# Reshaping an antibody interface with an SseB domain protein

The target was the SseB protein N-terminal domain-containing protein from Eubacteriales: MNDHTHTDKTLQGNNKIESAIAALQQEPSQEMLAHVLTVIRRRMNEHGELIIAVDPSSAASGLQIQAIQTDDGRKWWAAFTSFDEELKGSGSVMSTFLTDMKQLFNSAITADNIQGIIINPWNRTIMLDKVLLRIILG

The starting antibody Fv, numbered sequentially along each chain, was: VH: QITLKESGPTLVKPTQTLTLTCTFSGFSLSPGPVIDSWIRQPPGKALEWLASINSLGVKLYNPSLKSRLTVTKDTSKNQVVLTMTNMDPVDTATYYCARIVDDIIQYWGQGTLVTVSS VL: DIQMTQSPSSLSTSVGDRVTITCRASQDIRNKLAWYQQKPGKAPKLLIYDATSLHSGVASRFSGSGSGTDFTFTISSLQPEDVATYFCQQTLSQLFTFGQGTKLEIK

The two are predicted to dock like this:
Amino acid sequence: MNDHTHTDKTLQGNNKIESAIAALQQEPSQEMLAHVLTVIRRRMNEHGELIIAVDPSSAASGLQIQAIQTDDGRKWWAAFTSFDEELKGSGSVMSTFLTDMKQLFNSAITADNIQGIIINPWNRTIMLDKVLLRIILG
Amino acid sequence: QITLKESGPTLVKPTQTLTLTCTFSGFSLSPGPVIDSWIRQPPGKALEWLASINSLGVKLYNPSLKSRLTVTKDTSKNQVVLTMTNMDPVDTATYYCARIVDDIIQYWGQGTLVTVSS
Amino acid sequence: DIQMTQSPSSLSTSVGDRVTITCRASQDIRNKLAWYQQKPGKAPKLLIYDATSLHSGVASRFSGSGSGTDFTFTISSLQPEDVATYFCQQTLSQLFTFGQGTKLEIK
Repeated sequence: MNDHTHTDKTLQGNNKIESAIAALQQEPSQEMLAHVLTVIRRRMNEHGELIIAVDPSSAASGLQIQAIQTDDGRKWWAAFTSFDEELKGSGSVMSTFLTDMKQLFNSAITADNIQGIIINPWNRTIMLDKVLLRIILG
Repeated sequence: QITLKESGPTLVKPTQTLTLTCTFSGFSLSPGPVIDSWIRQPPGKALEWLASINSLGVKLYNPSLKSRLTVTKDTSKNQVVLTMTNMDPVDTATYYCARIVDDIIQYWGQGTLVTVSS
Repeated sequence: DIQMTQSPSSLSTSVGDRVTITCRASQDIRNKLAWYQQKPGKAPKLLIYDATSLHSGVASRFSGSGSGTDFTFTISSLQPEDVATYFCQQTLSQLFTFGQGTKLEIK
């Protein structure tokens, strides 16, 4: 599989999400957060994709999207704008998949055991709880 | 302008558990999320990354040592703590804490030598 | 994991000489490579990040080049204060790996 040719086309434009997050990190404000959400919505409406990882050794009854537990004990699905972002935290054998943003966000809203999605947990990070996901979905 | 200081025992017997604390002081202007890490260096040998924890509390461990390591963070004390179980003489090293900003290790502690011997 | 292979392991040369150290990654890391200087008993000091970018306050005689898997660190004119061990580190993955180091000495 040529991972650069195909995935570049389907992930192209996600750099706009990363740039918006960087701008928010630089100057935190409600206006910059709204900008990030608008950029994510635009990518979603363009049928943009995110990378998810699953642990095939732990999927006894199906694929389990990689989850992160934050300090408060809450769980979040992890998603990545690029393979570079996914690679930052890869320490074990994981299967990666491209998933449609709209499908992923809808699935996260209905999932009972998570608070939402963390995009890019190691840099260019945004936490999308179910309230923010509903805003993005419109 | 930020400083990092490692503290903990300098001598540990084989099989004991090592606990090291990194205390952060000063002020850091960081435009993005930070990651705090533990890295060790055996005498005369290469640096070896052990564990990291980010501002969300997400943890990463060196896969070859994962069963022996725990990293935790106490933001109220500005501390990051490493626990390493079942110490062995081969674990004798200088242990550093470090802070990563924008994927780059930008700050290092002074290091603390931990000797493991009977 | 991403292995970093550094050469030479040691180097002895004269003040004023050009010093070249190489680092090879086991896979494509683009420009995500840092170089450090470490003096005895001290923590490493960042010199170069993203393969070619000089960290703030670092002397201009230090430089880096390369991309992909092959990287070069250069001191254009060795000074007495440059005696140290130099390490490369890949910064693509947060599972950091380091070169084994090059010990630089003056004849």

All structures and binding outcomes here are computational predictions, and none was measured.

## The heavy-chain loops and CDR-L3

The first variant combined VH P33→Q and VH L60→Y. The proline had rested against target Q25, and the leucine against target G89 and W122. It ranked far worse than the starting baseline. No reliable binding pose emerged, so contacts could not explain the result.

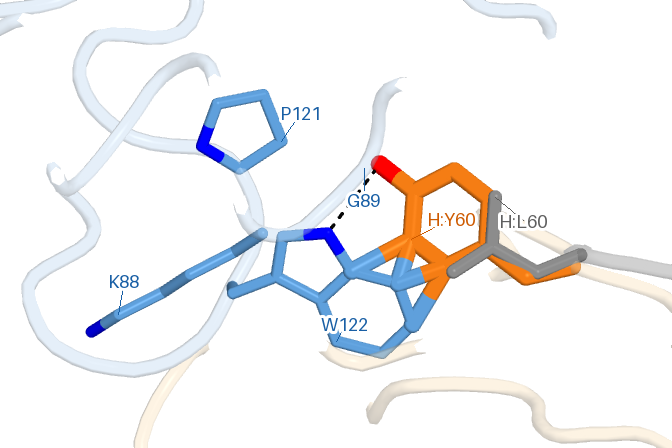
VH L60→Y is shown near target G89 and W122, with the old side chain gray, the new one orange and target residues blue. Dashes in these pictures mark polar contacts in a single prediction; the text follows the consensus of the predictions, so the two can differ.

Next came VL L92→F and VL L95→H, replacing leucines that only grazed target K88 and the target K88–G91 stretch, respectively. Predicted binding was essentially unchanged, and the baseline stayed. The phenylalanine met target L87, the histidine hydrogen-bonded to the target G91 backbone, and VH P31 reached target Q26. Added contacts alone were evidently not enough.

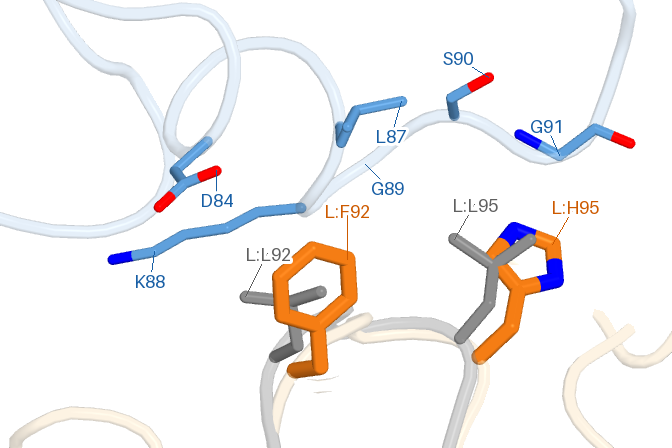
VL L92→F and VL L95→H are shown with target D84 and L87–G91.

VH L56→Y was paired with VL S93→T. The leucine had lain against target I118 and M127, while the serine brushed target L87 and K88. This variant ranked better and became the baseline. The tyrosine kept a backbone hydrogen bond with target D71 and covered target T125 and M127, and the threonine settled against target K88. A broad ring may suit the surface around that methionine, though either swap could have contributed.

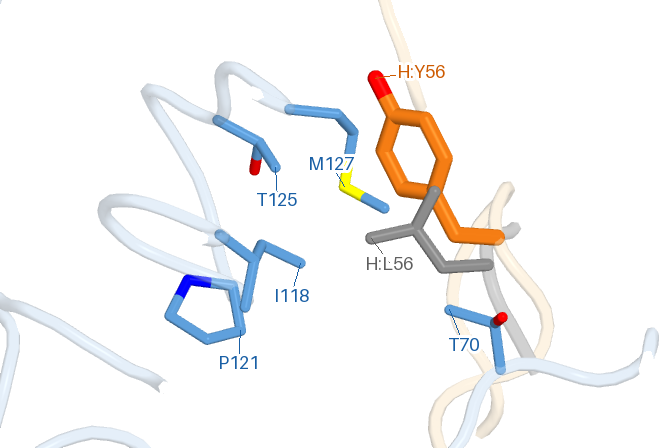
VH L56→Y is shown among target I118, T125 and M127.

VH P33→Y and VH K59→Q replaced the proline beside target Q25 and a lysine that scarcely reached target W122. The result was a large predicted gain, and both swaps were carried forward. The tyrosine contacted target Q25, W122, N123 and T125, with hydrogen bonds to target T125 and the P121 backbone. VH Q59, I53, T72 and K73 all engaged target D71, although VH D102 lost its salt bridge to target R124. A ring with a polar tip plausibly suited this partly aromatic, partly polar loop, but the contacts around target D71 may have mattered too.

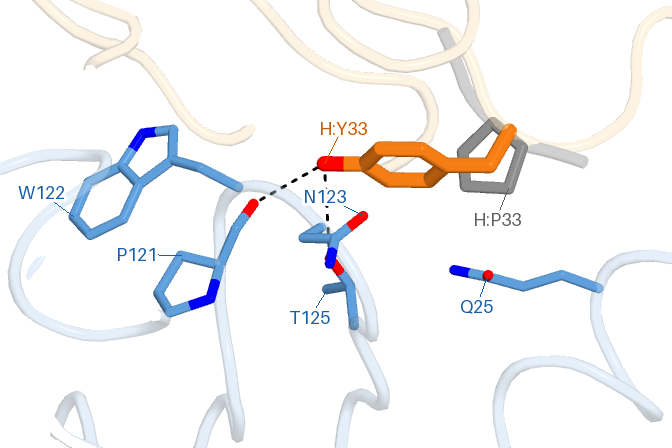
VH P33→Y is shown with target Q25, P121, W122, N123 and T125.

## The target's G89–G91 loop

In VH P31→R with VL L95→F, the proline had no lasting target contact, while the leucine now lay along target G89, S90 and G91. The variant ranked about level with the baseline and was not kept. The arginine found no steady partner and the phenylalanine covered the same residues, which probably explains the tie.

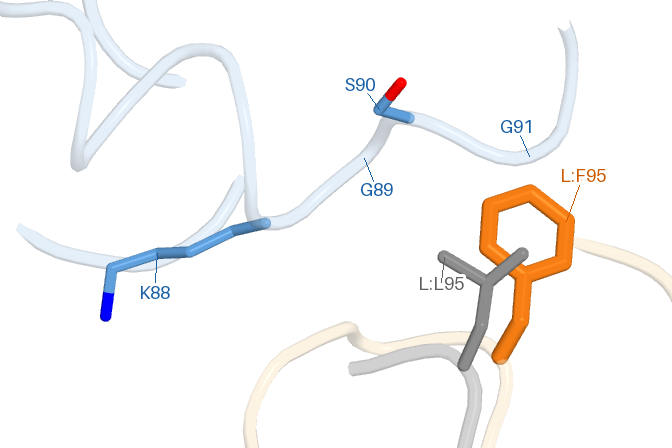
VL L95→F is shown beside target K88–G91.

VL L95→T changed that leucine again, alongside VH I53→Y, where the isoleucine touched target D71. Predicted binding was sharply reduced. The tyrosine hydrogen-bonded to target D71, but VH T72 and K73 lost their hold on it. The threonine only skimmed the loop, and VL L92 left target L87. Both a crowded aspartate and an uncovered loop were plausible causes.

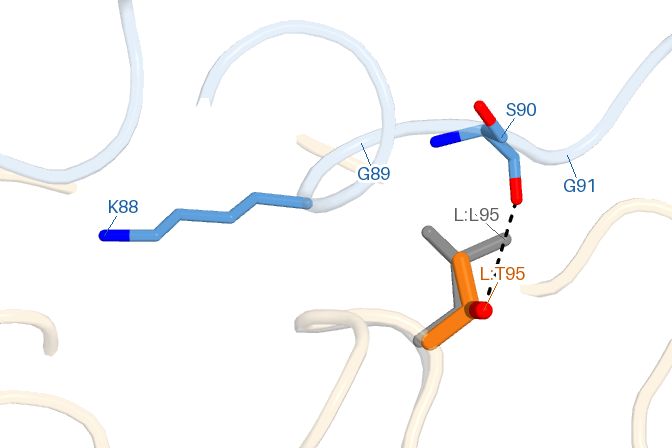
VL L95→T is shown beside target K88–G91.

## Around target W122, M127 and D71

VH Y33→V and VH Q59→L replaced the ring on the target W122 loop and the glutamine against target D71. The pair ranked worse. Valine still touched target W122, N123 and T125 but lacked the tyrosine's hydrogen bonds. Leucine stayed on target D71, while VH T72 and K73 let go. The missing polar contacts offered a likely explanation.

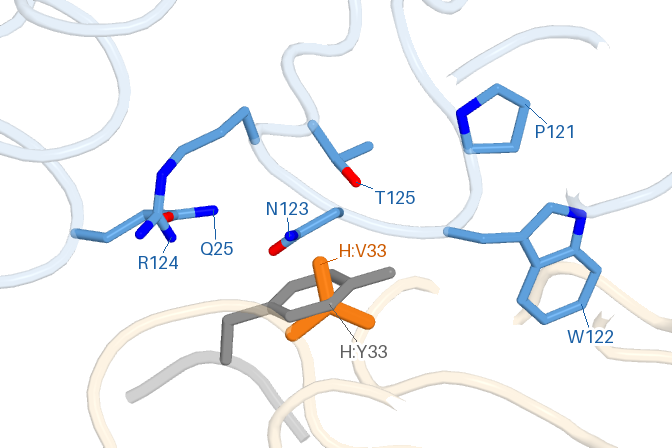
VH Y33→V is shown with target Q25 and P121–T125.

VH Y33→V was then combined with VH Y56→N, which replaced the ring lying on target T125 and M127. A large predicted loss followed. Valine retained only target T125, and asparagine only target M127, suggesting that smaller side chains could not span the surface the tyrosines had shared.

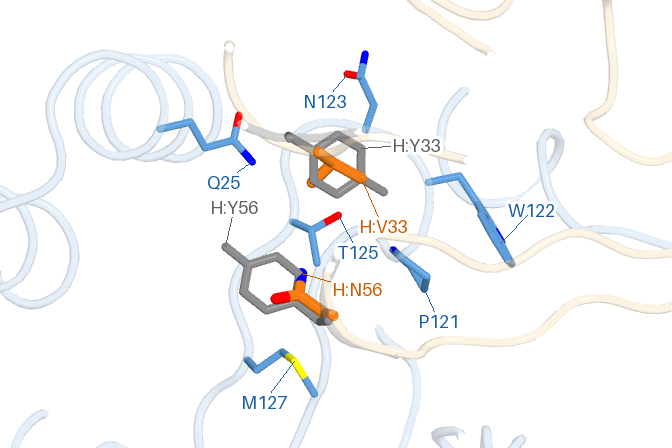
VH Y33→V and VH Y56→N are shown near target Q25, W122, T125 and M127.

VH Q59→N shortened the side chain on target D71, and VL T93→W enlarged one that now rested on target L87. This variant ranked far worse. Asparagine hardly reached the target, and VH T72 left target D71. Tryptophan kept target L87, but VL L95 slipped off target G89 and G91. These losses apparently outweighed a restored salt bridge between VH D102 and target R124.

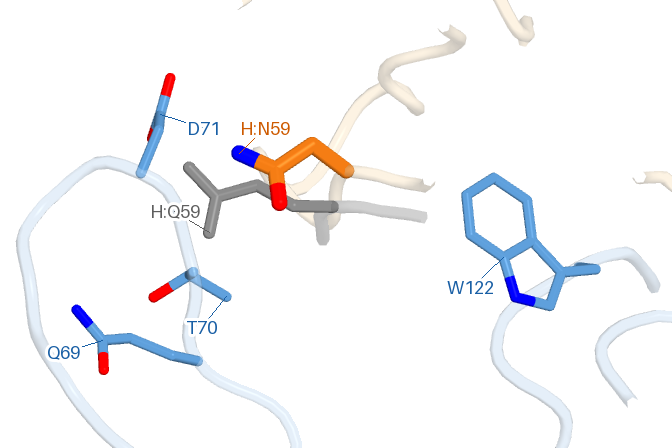
VH Q59→N is shown with target Q69, T70, D71 and W122.

VH Y56→K and VH L60→T altered the ring on target T125 and M127 and the leucine on target W122. Predicted binding was greatly reduced. Lysine held only target M127, threonine barely met target W122, and VH Y33 traded target Q25 for R124. Reduced nonpolar coverage was a likely cause.

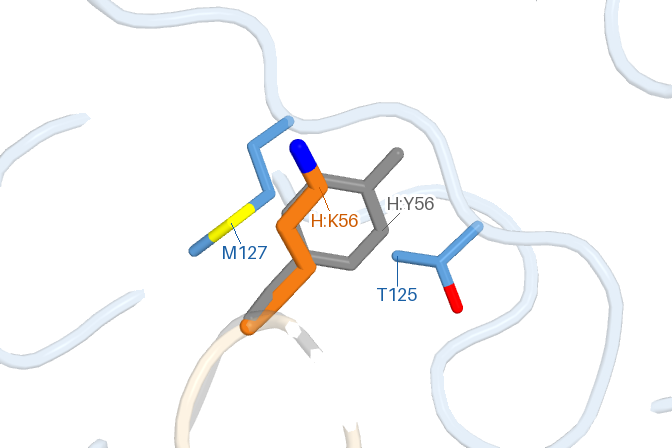
VH Y56→K is shown beside target T125 and M127.

Another variant joined VH Q59→V, beside target D71, with VL Q94→R. The VL glutamine had touched target K88 and W122 and shared a backbone hydrogen bond with that lysine. It ranked far worse than the baseline. Valine made only glancing contact. Arginine kept the glutamine's contacts and added a hydrogen bond to the target W122 backbone, but it placed a positive charge near target K88. Repulsion may have compounded the looser fit at target D71.

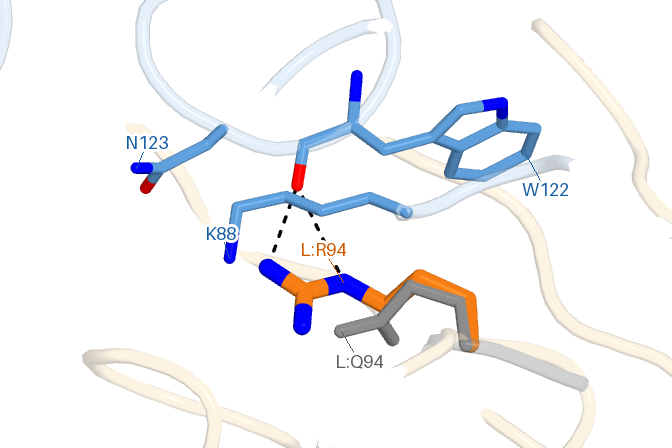
VL Q94→R is shown with target K88, W122 and N123.

VH I53→P and VH Y56→V changed CDR-H2 where it met target D71 and target T125 and M127, respectively. The predicted loss was large. The complex could not be modelled with confidence, leaving no contacts to interpret. Proline restricts the backbone and might have distorted the loop.

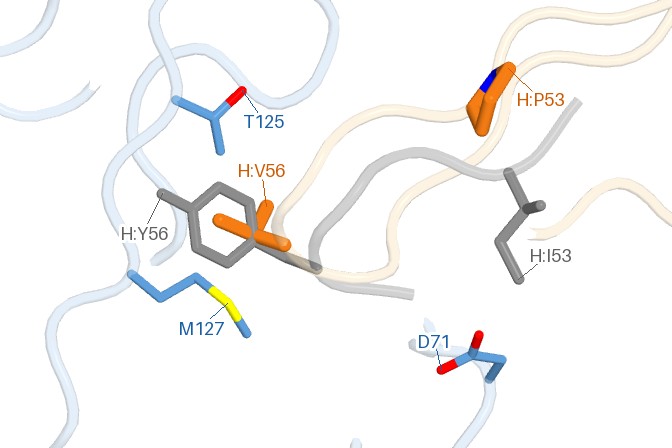
VH I53→P and VH Y56→V are shown with target D71, T125 and M127.

## Target L87 and the adjoining loop

VL L92→M and VL T93→Y replaced neighbours that both leaned on L87 in a target helix. The variant ranked worse. Tyrosine maintained that contact, but methionine largely lost it, and VL L95 left target G89. As with tryptophan earlier, a bulky ring at VL 93 may have unsettled CDR-L3.

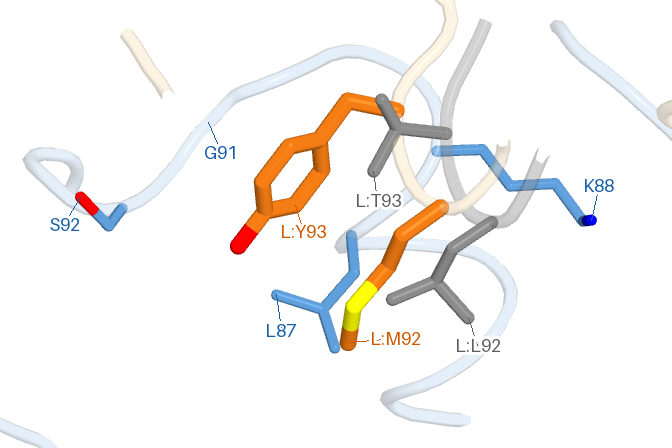
VL L92→M and VL T93→Y are shown near target L87, K88, G91 and S92.

VH Y56→S and VH L60→R revisited the tyrosine on target T125 and M127 and the leucine on target W122. Predicted binding was reduced. Arginine preserved the contact with target W122 and hydrogen-bonded to the target G89 backbone, and VH D102 regained its salt bridge. Serine, however, lost target T125, as asparagine and lysine had. The new polar contacts seemingly could not make up for the missing ring.

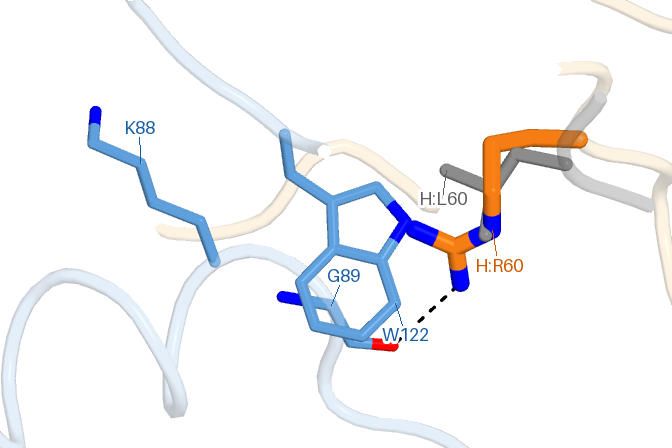
VH L60→R is shown with target K88, G89 and W122.

VH Q59→Y, against target D71, came with VL L95→I, along target G89–G91. Together they gave a predicted loss. Tyrosine spread across target Q69, T70 and D71, but VH T72 lost that aspartate, and isoleucine only brushed the loop. Like threonine, isoleucine branches close to the backbone, a shape that may fit poorly at VL 95.

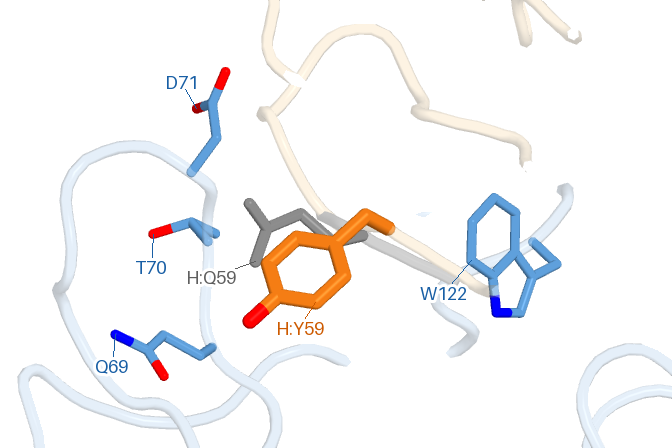
VH Q59→Y is shown with target Q69, T70, D71 and W122.

## Near target Q25 and D71

VH G32→N added a side chain where glycine had grazed target Q25, while VL T93→W again replaced the threonine on target L87. This combination ranked worse. Asparagine hydrogen-bonded to the target Q25 backbone and touched target P28. Tryptophan stayed on target L87, but VL L95 once more lost target G89 and G91, supporting the idea that bulk at VL 93 disturbs its neighbours.

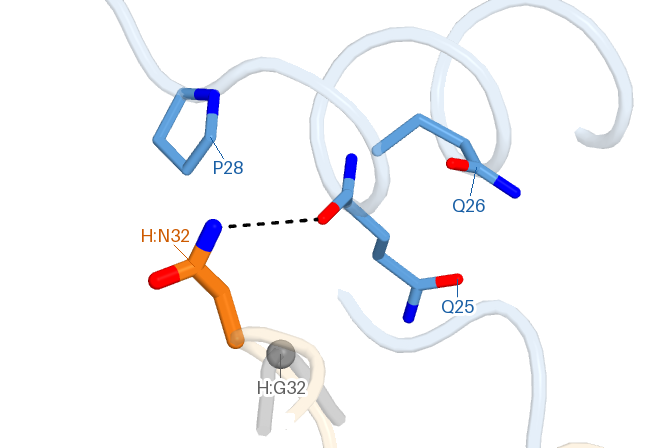
VH G32→N is shown beside target Q25, Q26 and P28.

VH I35→L was paired with VH G57→R. The isoleucine had lightly touched target W122, and the glycine had formed a backbone hydrogen bond with target D71. Predicted binding improved, and both swaps entered the baseline. Arginine kept that bond, lay against the aspartate and formed a salt bridge with it, while leucine made no lasting target contact. VH Y56 hydrogen-bonded to target Q25 as VH Y33 left it, and VL Q94 bonded to the target W122 backbone. Charge pairing was the most direct explanation, although the swaps were not tested separately.

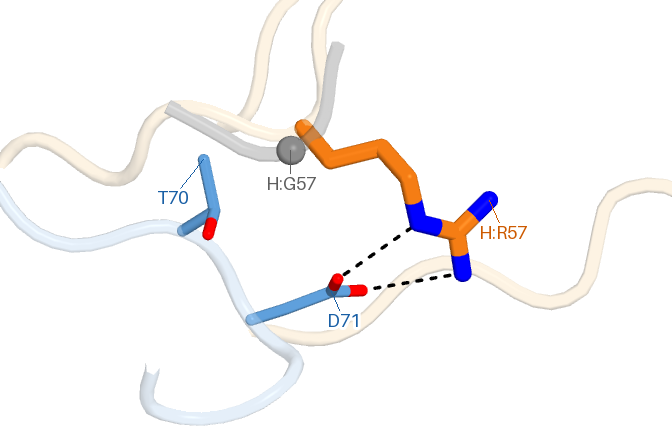
VH G57→R is shown beside target T70 and D71.

## The whole interface

That variant was the best overall, ranking far better than the start with a confidently predicted interface. It carried VH P33→Y, I35→L, L56→Y, G57→R and K59→Q, together with VL S93→T.

Its sequence was: VH: QITLKESGPTLVKPTQTLTLTCTFSGFSLSPGYVLDSWIRQPPGKALEWLASINSYRVQLYNPSLKSRLTVTKDTSKNQVVLTMTNMDPVDTATYYCARIVDDIIQYWGQGTLVTVSS VL: DIQMTQSPSSLSTSVGDRVTITCRASQDIRNKLAWYQQKPGKAPKLLIYDATSLHSGVASRFSGSGSGTDFTFTISSLQPEDVATYFCQQTLTQLFTFGQGTKLEIK

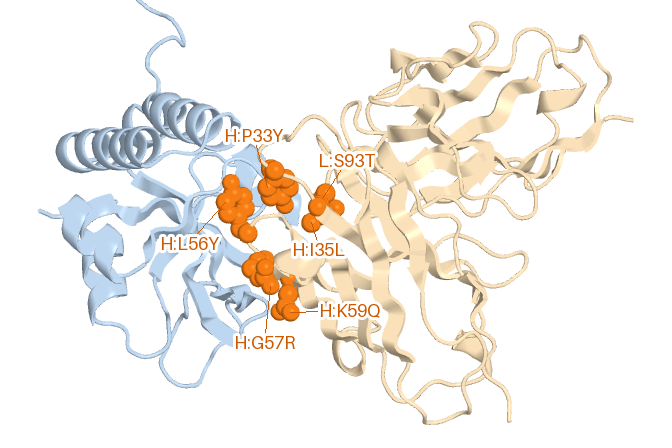
The final complex is shown with the target pale blue, the binder pale orange and side chains that differ from the start as orange spheres.

The predictions favored tyrosines at VH 33 and 56, offering broad contact and hydrogen bonds across target Q25, W122, N123, T125 and M127. Around target D71, they favored arginine at VH 57, glutamine at VH 59 and isoleucine at VH 53, supported by framework residues VH T72 and K73. Along target L87–G91, they favored leucines at VL 92 and 95, a small residue at VL 93 and neutral glutamine at VL 94. Salt bridges from VH D103 to target K88 and from VL R30 to target D84 appeared in both the starting and final designs, though neither residue was varied.

Because the swaps came in pairs, these preferences remain inferences. The predictions argued against smaller or nonaromatic replacements for the two tyrosines, proline or a large ring at VH 53, bulky rings at VL 93, branching near the backbone at VL 95, and positive charge beside target K88.